# Fitting a minibinder to an OmpR/PhoB-type domain

The target was an OmpR/PhoB-type domain-containing protein from Pseudomonas, possibly represented here by a single domain. Its site comprised a helical face bearing several basic side chains, with adjoining strands and loops.

Target sequence: MDTALSTRPEHWVFDFTARELRTTHICIHLTSTESLLIKTLMHSHSRICSKQQLILGIDKDIHRYSGLEMCLSRLQLKFKDAFGERLFRSVRNCGYCLVQDLQTPLPNGKALGRLHRHQGAGSSPVSQV

Starting binder, 63 residues in three helices: GEITDDDIPDIFEKYYDRVLDAYRELRERFRRLNGLKDDDDDDEIDEEFSDEFKRLIREIASS

All structures and effects on binding described here came from computation, not experiment. Each variant was made from, and compared with, the best design so far, called the working design.

## Variant 1

Changing binder Asp46 to Ala, in helix 3, lowered predicted affinity. Aspartate had formed a salt bridge with target Arg74 while resting against Gly67, Met70 and Cys71. Alanine kept only Gly67 and Met70, suggesting that the charge pair and close fit mattered.

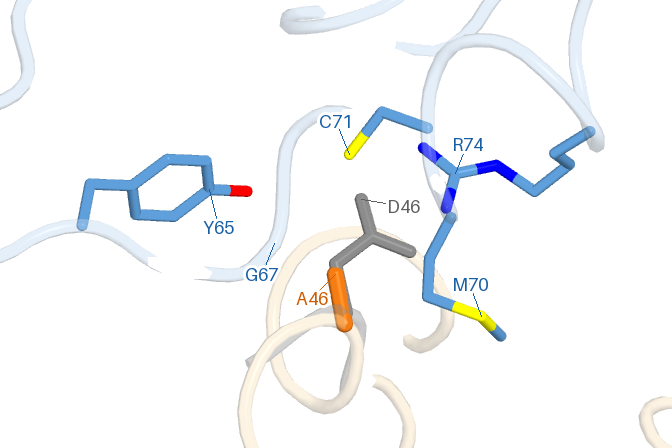
Asp46 to Ala near target Met70 and Arg74, with the old side chain gray, the new one orange and target residues blue. The close-ups each come from a single predicted structure, whose polar contacts are dashed; a bond that most other predictions lack is treated as absent in the text.

## Variant 2

Two edits in binder helix 1, Asp10 to Asn and Phe12 to Leu, left predicted affinity about level. Position 10 gave up target Arg92 and only grazed Ser90. Leucine met target Glu69, replacing phenylalanine's faint contacts with Ser73, Gln76 and Phe88. Neither edit was kept.

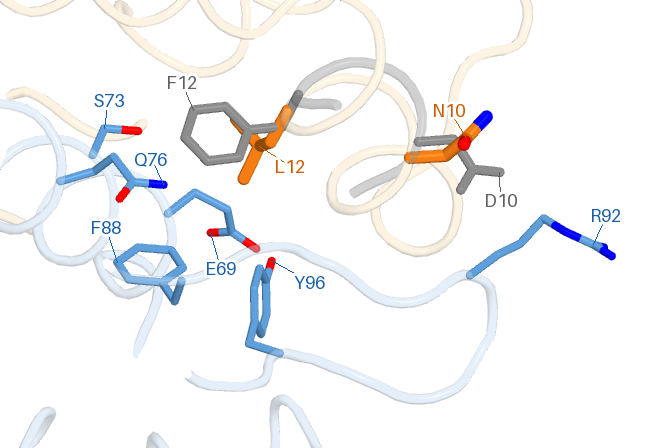
Asp10 to Asn and Phe12 to Leu, with target Glu69, Phe88 and Arg92.

## Variant 3

With binder Glu13 to Arg, in helix 1, predicted affinity fell sharply. Arginine still hydrogen-bonded to target Ser90, but the salt bridge to Arg86 and contact with Arg89 disappeared. A long, positive side chain probably sat poorly among the target's arginines.

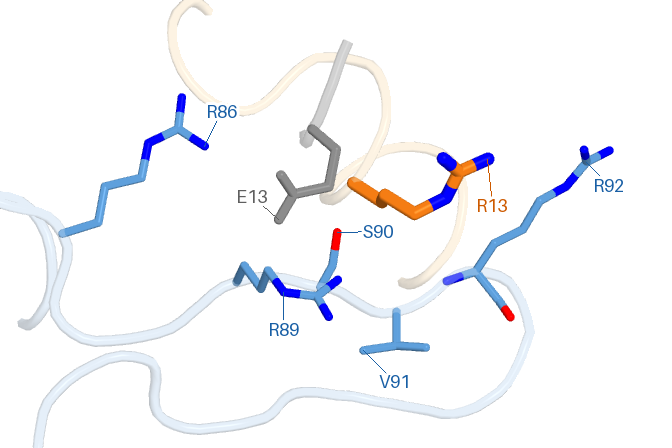
Glu13 to Arg beside target Arg86, Arg89 and Ser90.

## Variant 4

Binder Pro9 to Val, in helix 1, was expected to help. Proline had touched target Tyr96 and made a backbone hydrogen bond to Ser90. Valine lost that bond but lay against Ser90, Val91 and Tyr96, so its branched, nonpolar side chain may have covered the strands better. Val9 entered the working design.

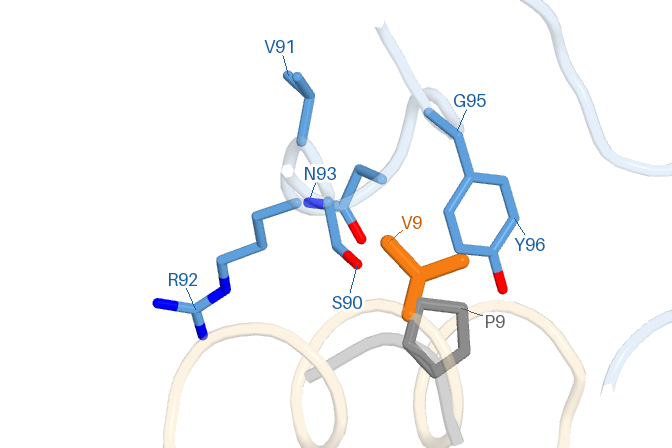
Pro9 to Val against target Ser90, Val91 and Tyr96.

## Variant 5

Binder Asp46 to Ser, in helix 3, brought a large fall in predicted affinity. Serine held none of aspartate's contacts, including the bridge to target Arg74, and neighbouring binder Glu47 lost target Tyr65 and Ser66. A small polar group apparently could not replace the acid.

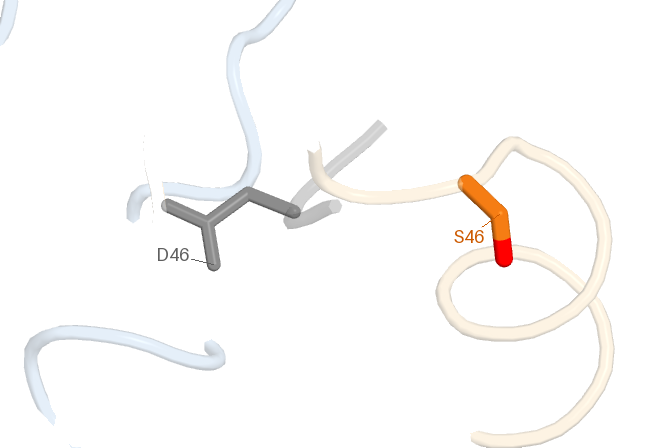
Asp46 to Ser, with the old binder laid onto the new pose.

## Variant 6

In helix 1, binder Glu13 to Leu was expected to hurt. Glutamate's bridges to target Arg86 and Arg89 and its hydrogen bond to Ser90 vanished. The binder shifted, leaving leucine against target Gln76, Lys80 and Arg86, polar surroundings that seemed ill suited to a bulky hydrocarbon.

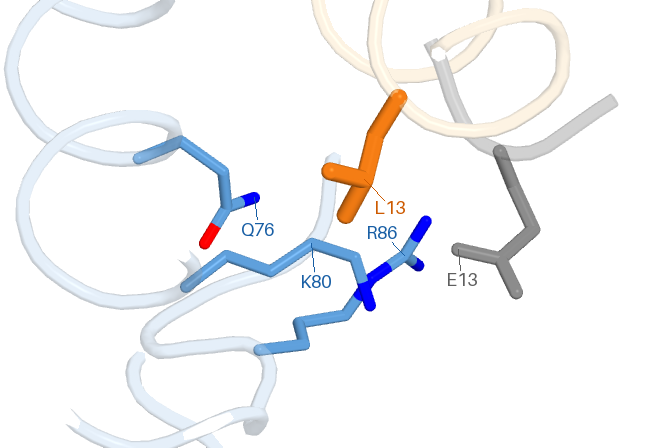
Glu13 to Leu near target Gln76, Lys80 and Arg86, with the old binder laid onto the new pose.

## Variant 7

Predicted affinity rose with binder Tyr16 to Glu, in helix 2. Tyrosine had simply leaned on target Gln76 and Arg86. Glutamate kept those contacts, hydrogen-bonded to Gln76 and formed salt bridges with Lys80 and Arg86, plausibly complementing this basic patch better than a ring. Glu16 was carried forward.

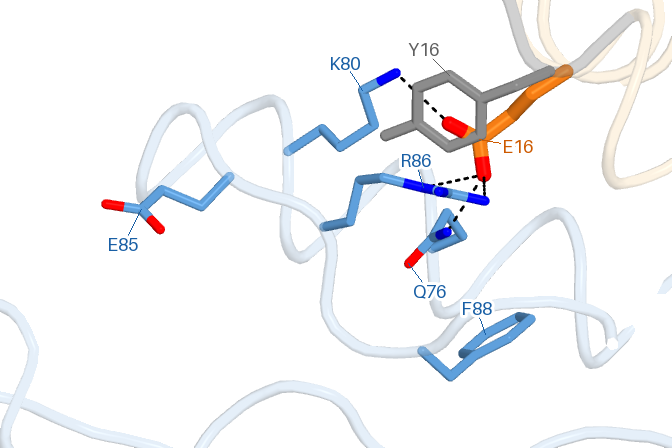
Tyr16 to Glu among target Gln76, Lys80 and Arg86.

## Variant 8

Together, binder Asp39 to Leu and Asp40 to Ser, in the loop before helix 3, hardly changed predicted affinity. Asp39 had brushed target His29 and Thr31, and Asp40 had paired with Arg19. Neither replacement made a lasting contact, suggesting that this edge contributed little. The working design kept both aspartates.

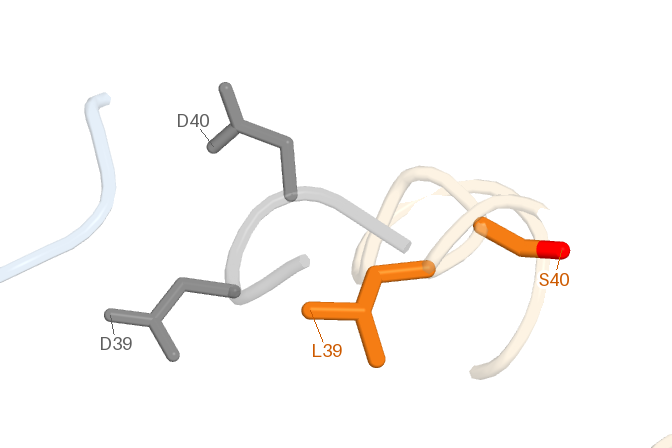
Asp39 to Leu and Asp40 to Ser, with the old binder laid onto the new pose.

## Variant 9

Combining binder Arg27 to Ala in helix 2 with Asp43 to Gly in helix 3 lowered predicted affinity. Arg27 had only skimmed target Arg74, whereas Asp43 had bridged to it and hydrogen-bonded to Thr31 and Thr33. Both replacements lost contact. Removing that polar network was a plausible cause, though the edits were never separated.

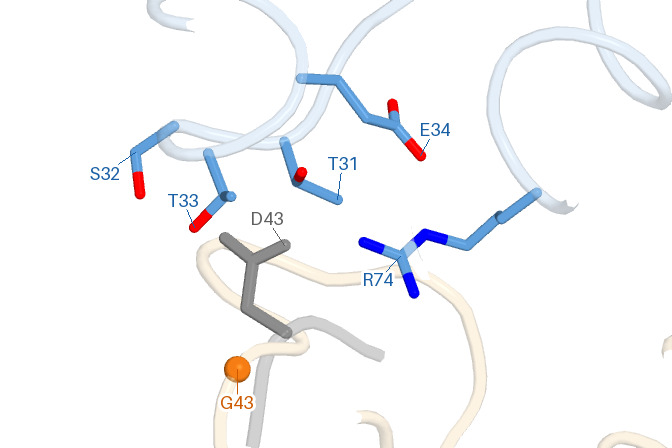
Asp43 to Gly beside target Thr31, Thr33 and Arg74.

## Variant 10

Binder Glu13 to Phe in helix 1, with Asp46 to Leu in helix 3, was expected to hurt greatly. Phenylalanine touched target Ser90 and Arg92 but lost the Arg86 bridge. Leucine retained only target Met70, abandoning Gly67, Cys71 and Arg74. Both put nonpolar bulk beside arginines, and either could have driven the fall.

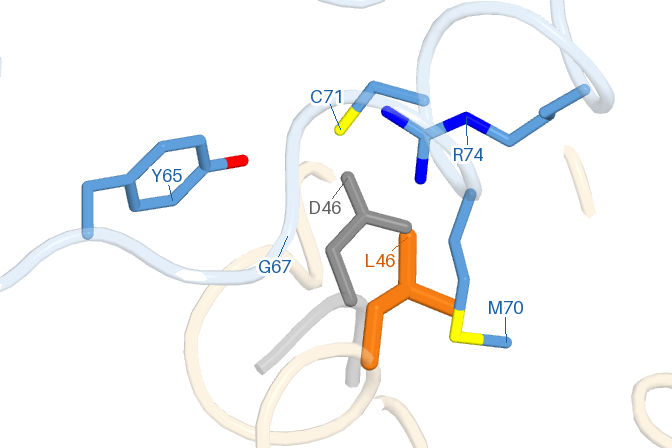
Asp46 to Leu near target Gly67, Met70 and Arg74.

## Variant 11

Predicted affinity dropped with binder Phe53 to His, in helix 3. Phenylalanine had spanned target Glu69, Met70 and Ser73, and histidine no longer reached Ser73. The smaller, more polar ring probably made a poorer cover for the surface around the methionine.

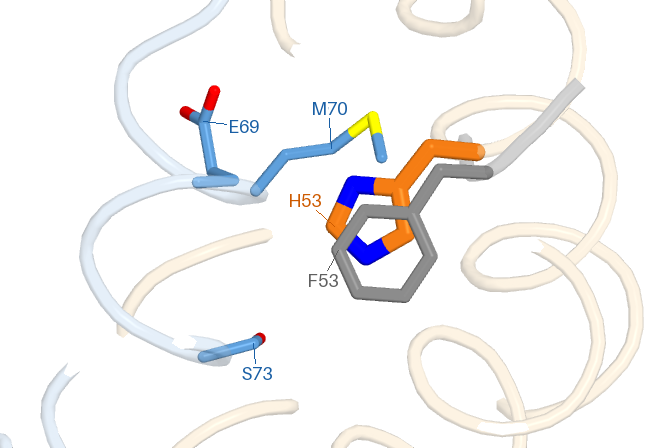
Phe53 to His over target Glu69, Met70 and Ser73.

## Variant 12

Binder Glu47 to Arg, in helix 3, reduced predicted affinity. Arginine preserved the contact with target Tyr65, but lost the hydrogen bond to the Ser66 backbone and approached Lys60. The missing bond and repulsion between positive charges may both have contributed.

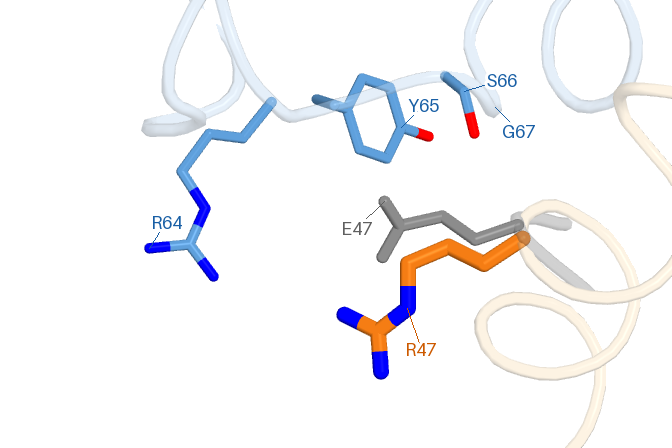
Glu47 to Arg beside target Tyr65 and Ser66.

## Variant 13

Shortening binder Glu16 to Asp, in helix 2, was expected to hurt. Aspartate kept the bridge to target Lys80 but lost Gln76 and Arg86. The charge was unchanged, so glutamate's extra methylene apparently supplied the necessary reach.

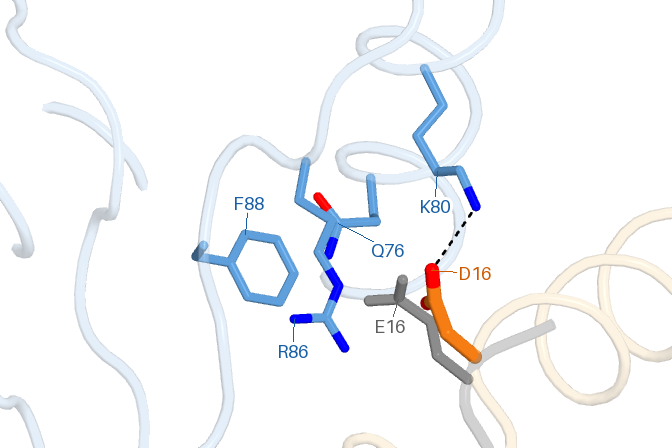
Glu16 to Asp near target Gln76, Lys80 and Arg86.

## Variant 14

With binder Asp10 to Asn in helix 1 and Phe49 to Leu in helix 3, predicted affinity rose. Asparagine stayed against target Arg92 and added hydrogen bonds to Asn93, including its backbone. Leucine settled against target Met70, which phenylalanine had scarcely reached. Neither edit could be credited alone, and Asn10 had not made those bonds in variant 2. Both joined the working design.

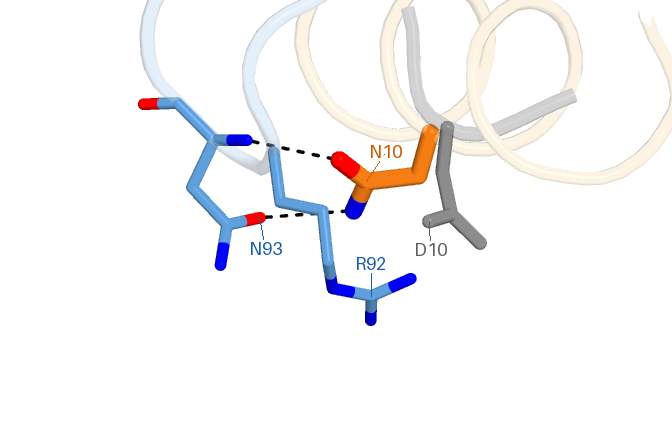
Asp10 to Asn beside target Arg92 and Asn93.

## Variant 15

Binder Arg24 to Lys, in helix 2, made little difference to predicted affinity. Lysine still lay against target Leu77 but lost the salt bridge to Asp81, which therefore seemed dispensable. Arg24 was retained.

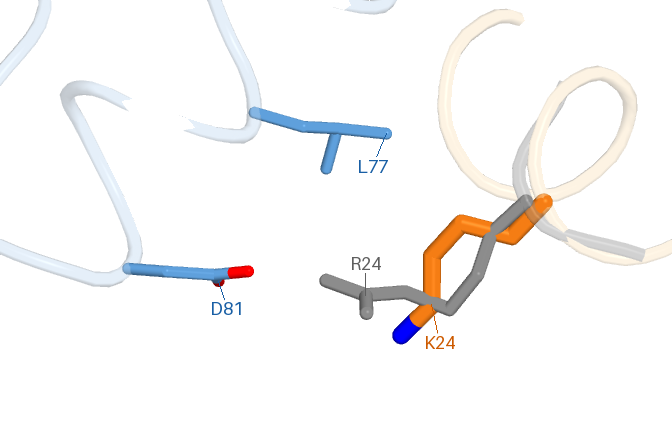
Arg24 to Lys with target Leu77 and Asp81.

## Variant 16

Trimming binder Glu13 to Ala, in helix 1, left predicted affinity essentially unchanged. By now Glu13 paired with target Arg92, while binder Glu16 engaged Arg86. Alanine lost Arg92 but still touched Ser90. The earlier losses here may thus have reflected unsuitable bulk or charge, or a role that Glu13 had since shed. The edit was not adopted.

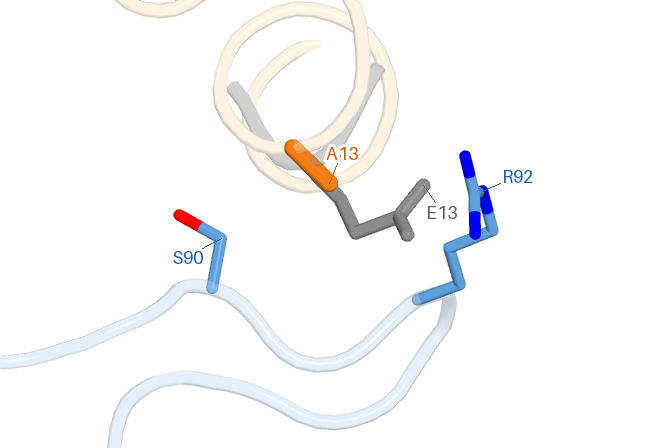
Glu13 to Ala near target Ser90 and Arg92.

## Variant 17

Lengthening binder Asp46 to Glu, in helix 3, made predicted affinity fall. The bridge to target Arg74 and contact with Met70 survived, but Gly67 and Cys71 were lost, and binder Asp43 loosened its hold on target Thr31 and Thr33. This position evidently needed aspartate's compact shape as well as its charge.

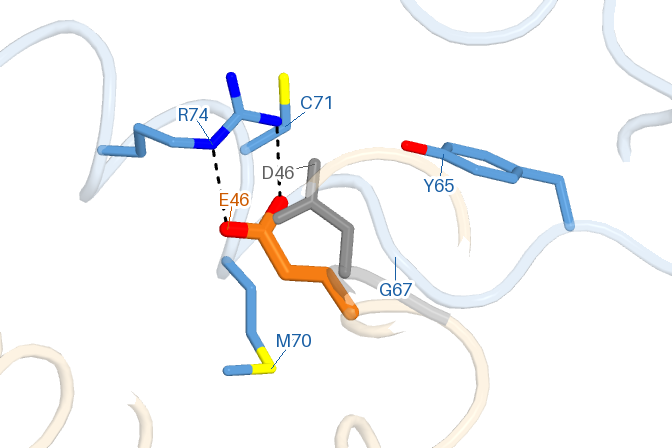
Asp46 to Glu among target Gly67, Met70, Cys71 and Arg74.

## Variant 18

Binder Lys54 to Leu, in helix 3, was expected to have little effect. Lysine had sat near the like-charged target Lys51, while leucine made no persistent contact. Any repulsion was presumably slight, and Lys54 stayed.

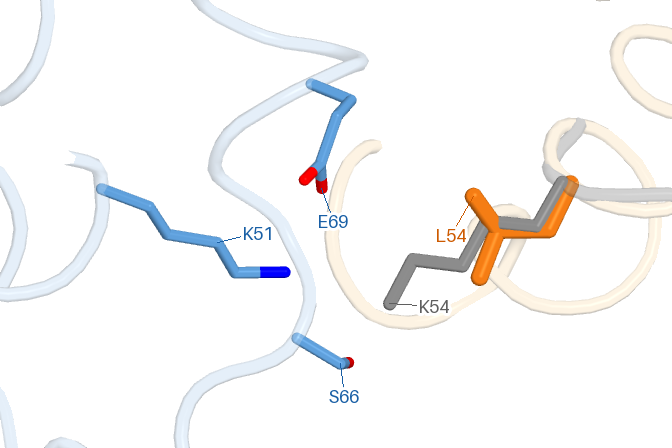
Lys54 to Leu near target Lys51, Ser66 and Glu69.

## The resulting design

The best design was variant 14, carrying Pro9 to Val, Asp10 to Asn, Tyr16 to Glu and Phe49 to Leu. Its predicted affinity was far above that of the starting binder, and its interface was modelled with confidence.

Final sequence: GEITDDDIVNIFEKYEDRVLDAYRELRERFRRLNGLKDDDDDDEIDEELSDEFKRLIREIASS

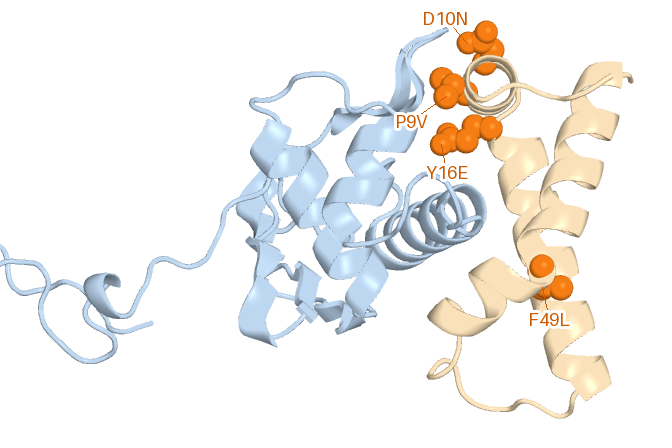
The final complex, with the target pale blue, the binder pale orange and side chains that differ from the start as orange spheres.

## What the target wants from a binder

The predictions favored acids of well-matched length facing the target's basic residues. Binder position 46 needed a short aspartate beside target Arg74, whereas position 16 needed the longer glutamate to reach Gln76 and Arg86. Binder Asp43, bonded to target Thr31, Thr33 and Arg74, also appeared worth keeping, although it was changed only in a pair.

Nonpolar side chains were favored at binder Val9, over the target's strands, and Phe53, over target Met70. Binder Leu49, also on Met70, and Asn10, bonded to target Asn93, were supported only together. Binder Leu20 and Tyr23 covered target Ser73 and Leu77, and Asp17 paired with Lys80, but these went untested.

The predictions argued against arginine at binder positions 13 and 47, leucine at 13, histidine at 53, and every replacement tried for Asp46. Binder positions 24, 39, 40 and 54 tolerated the edits tried, as position 13 eventually tolerated alanine, so a modelled salt bridge did not by itself mark a residue as essential.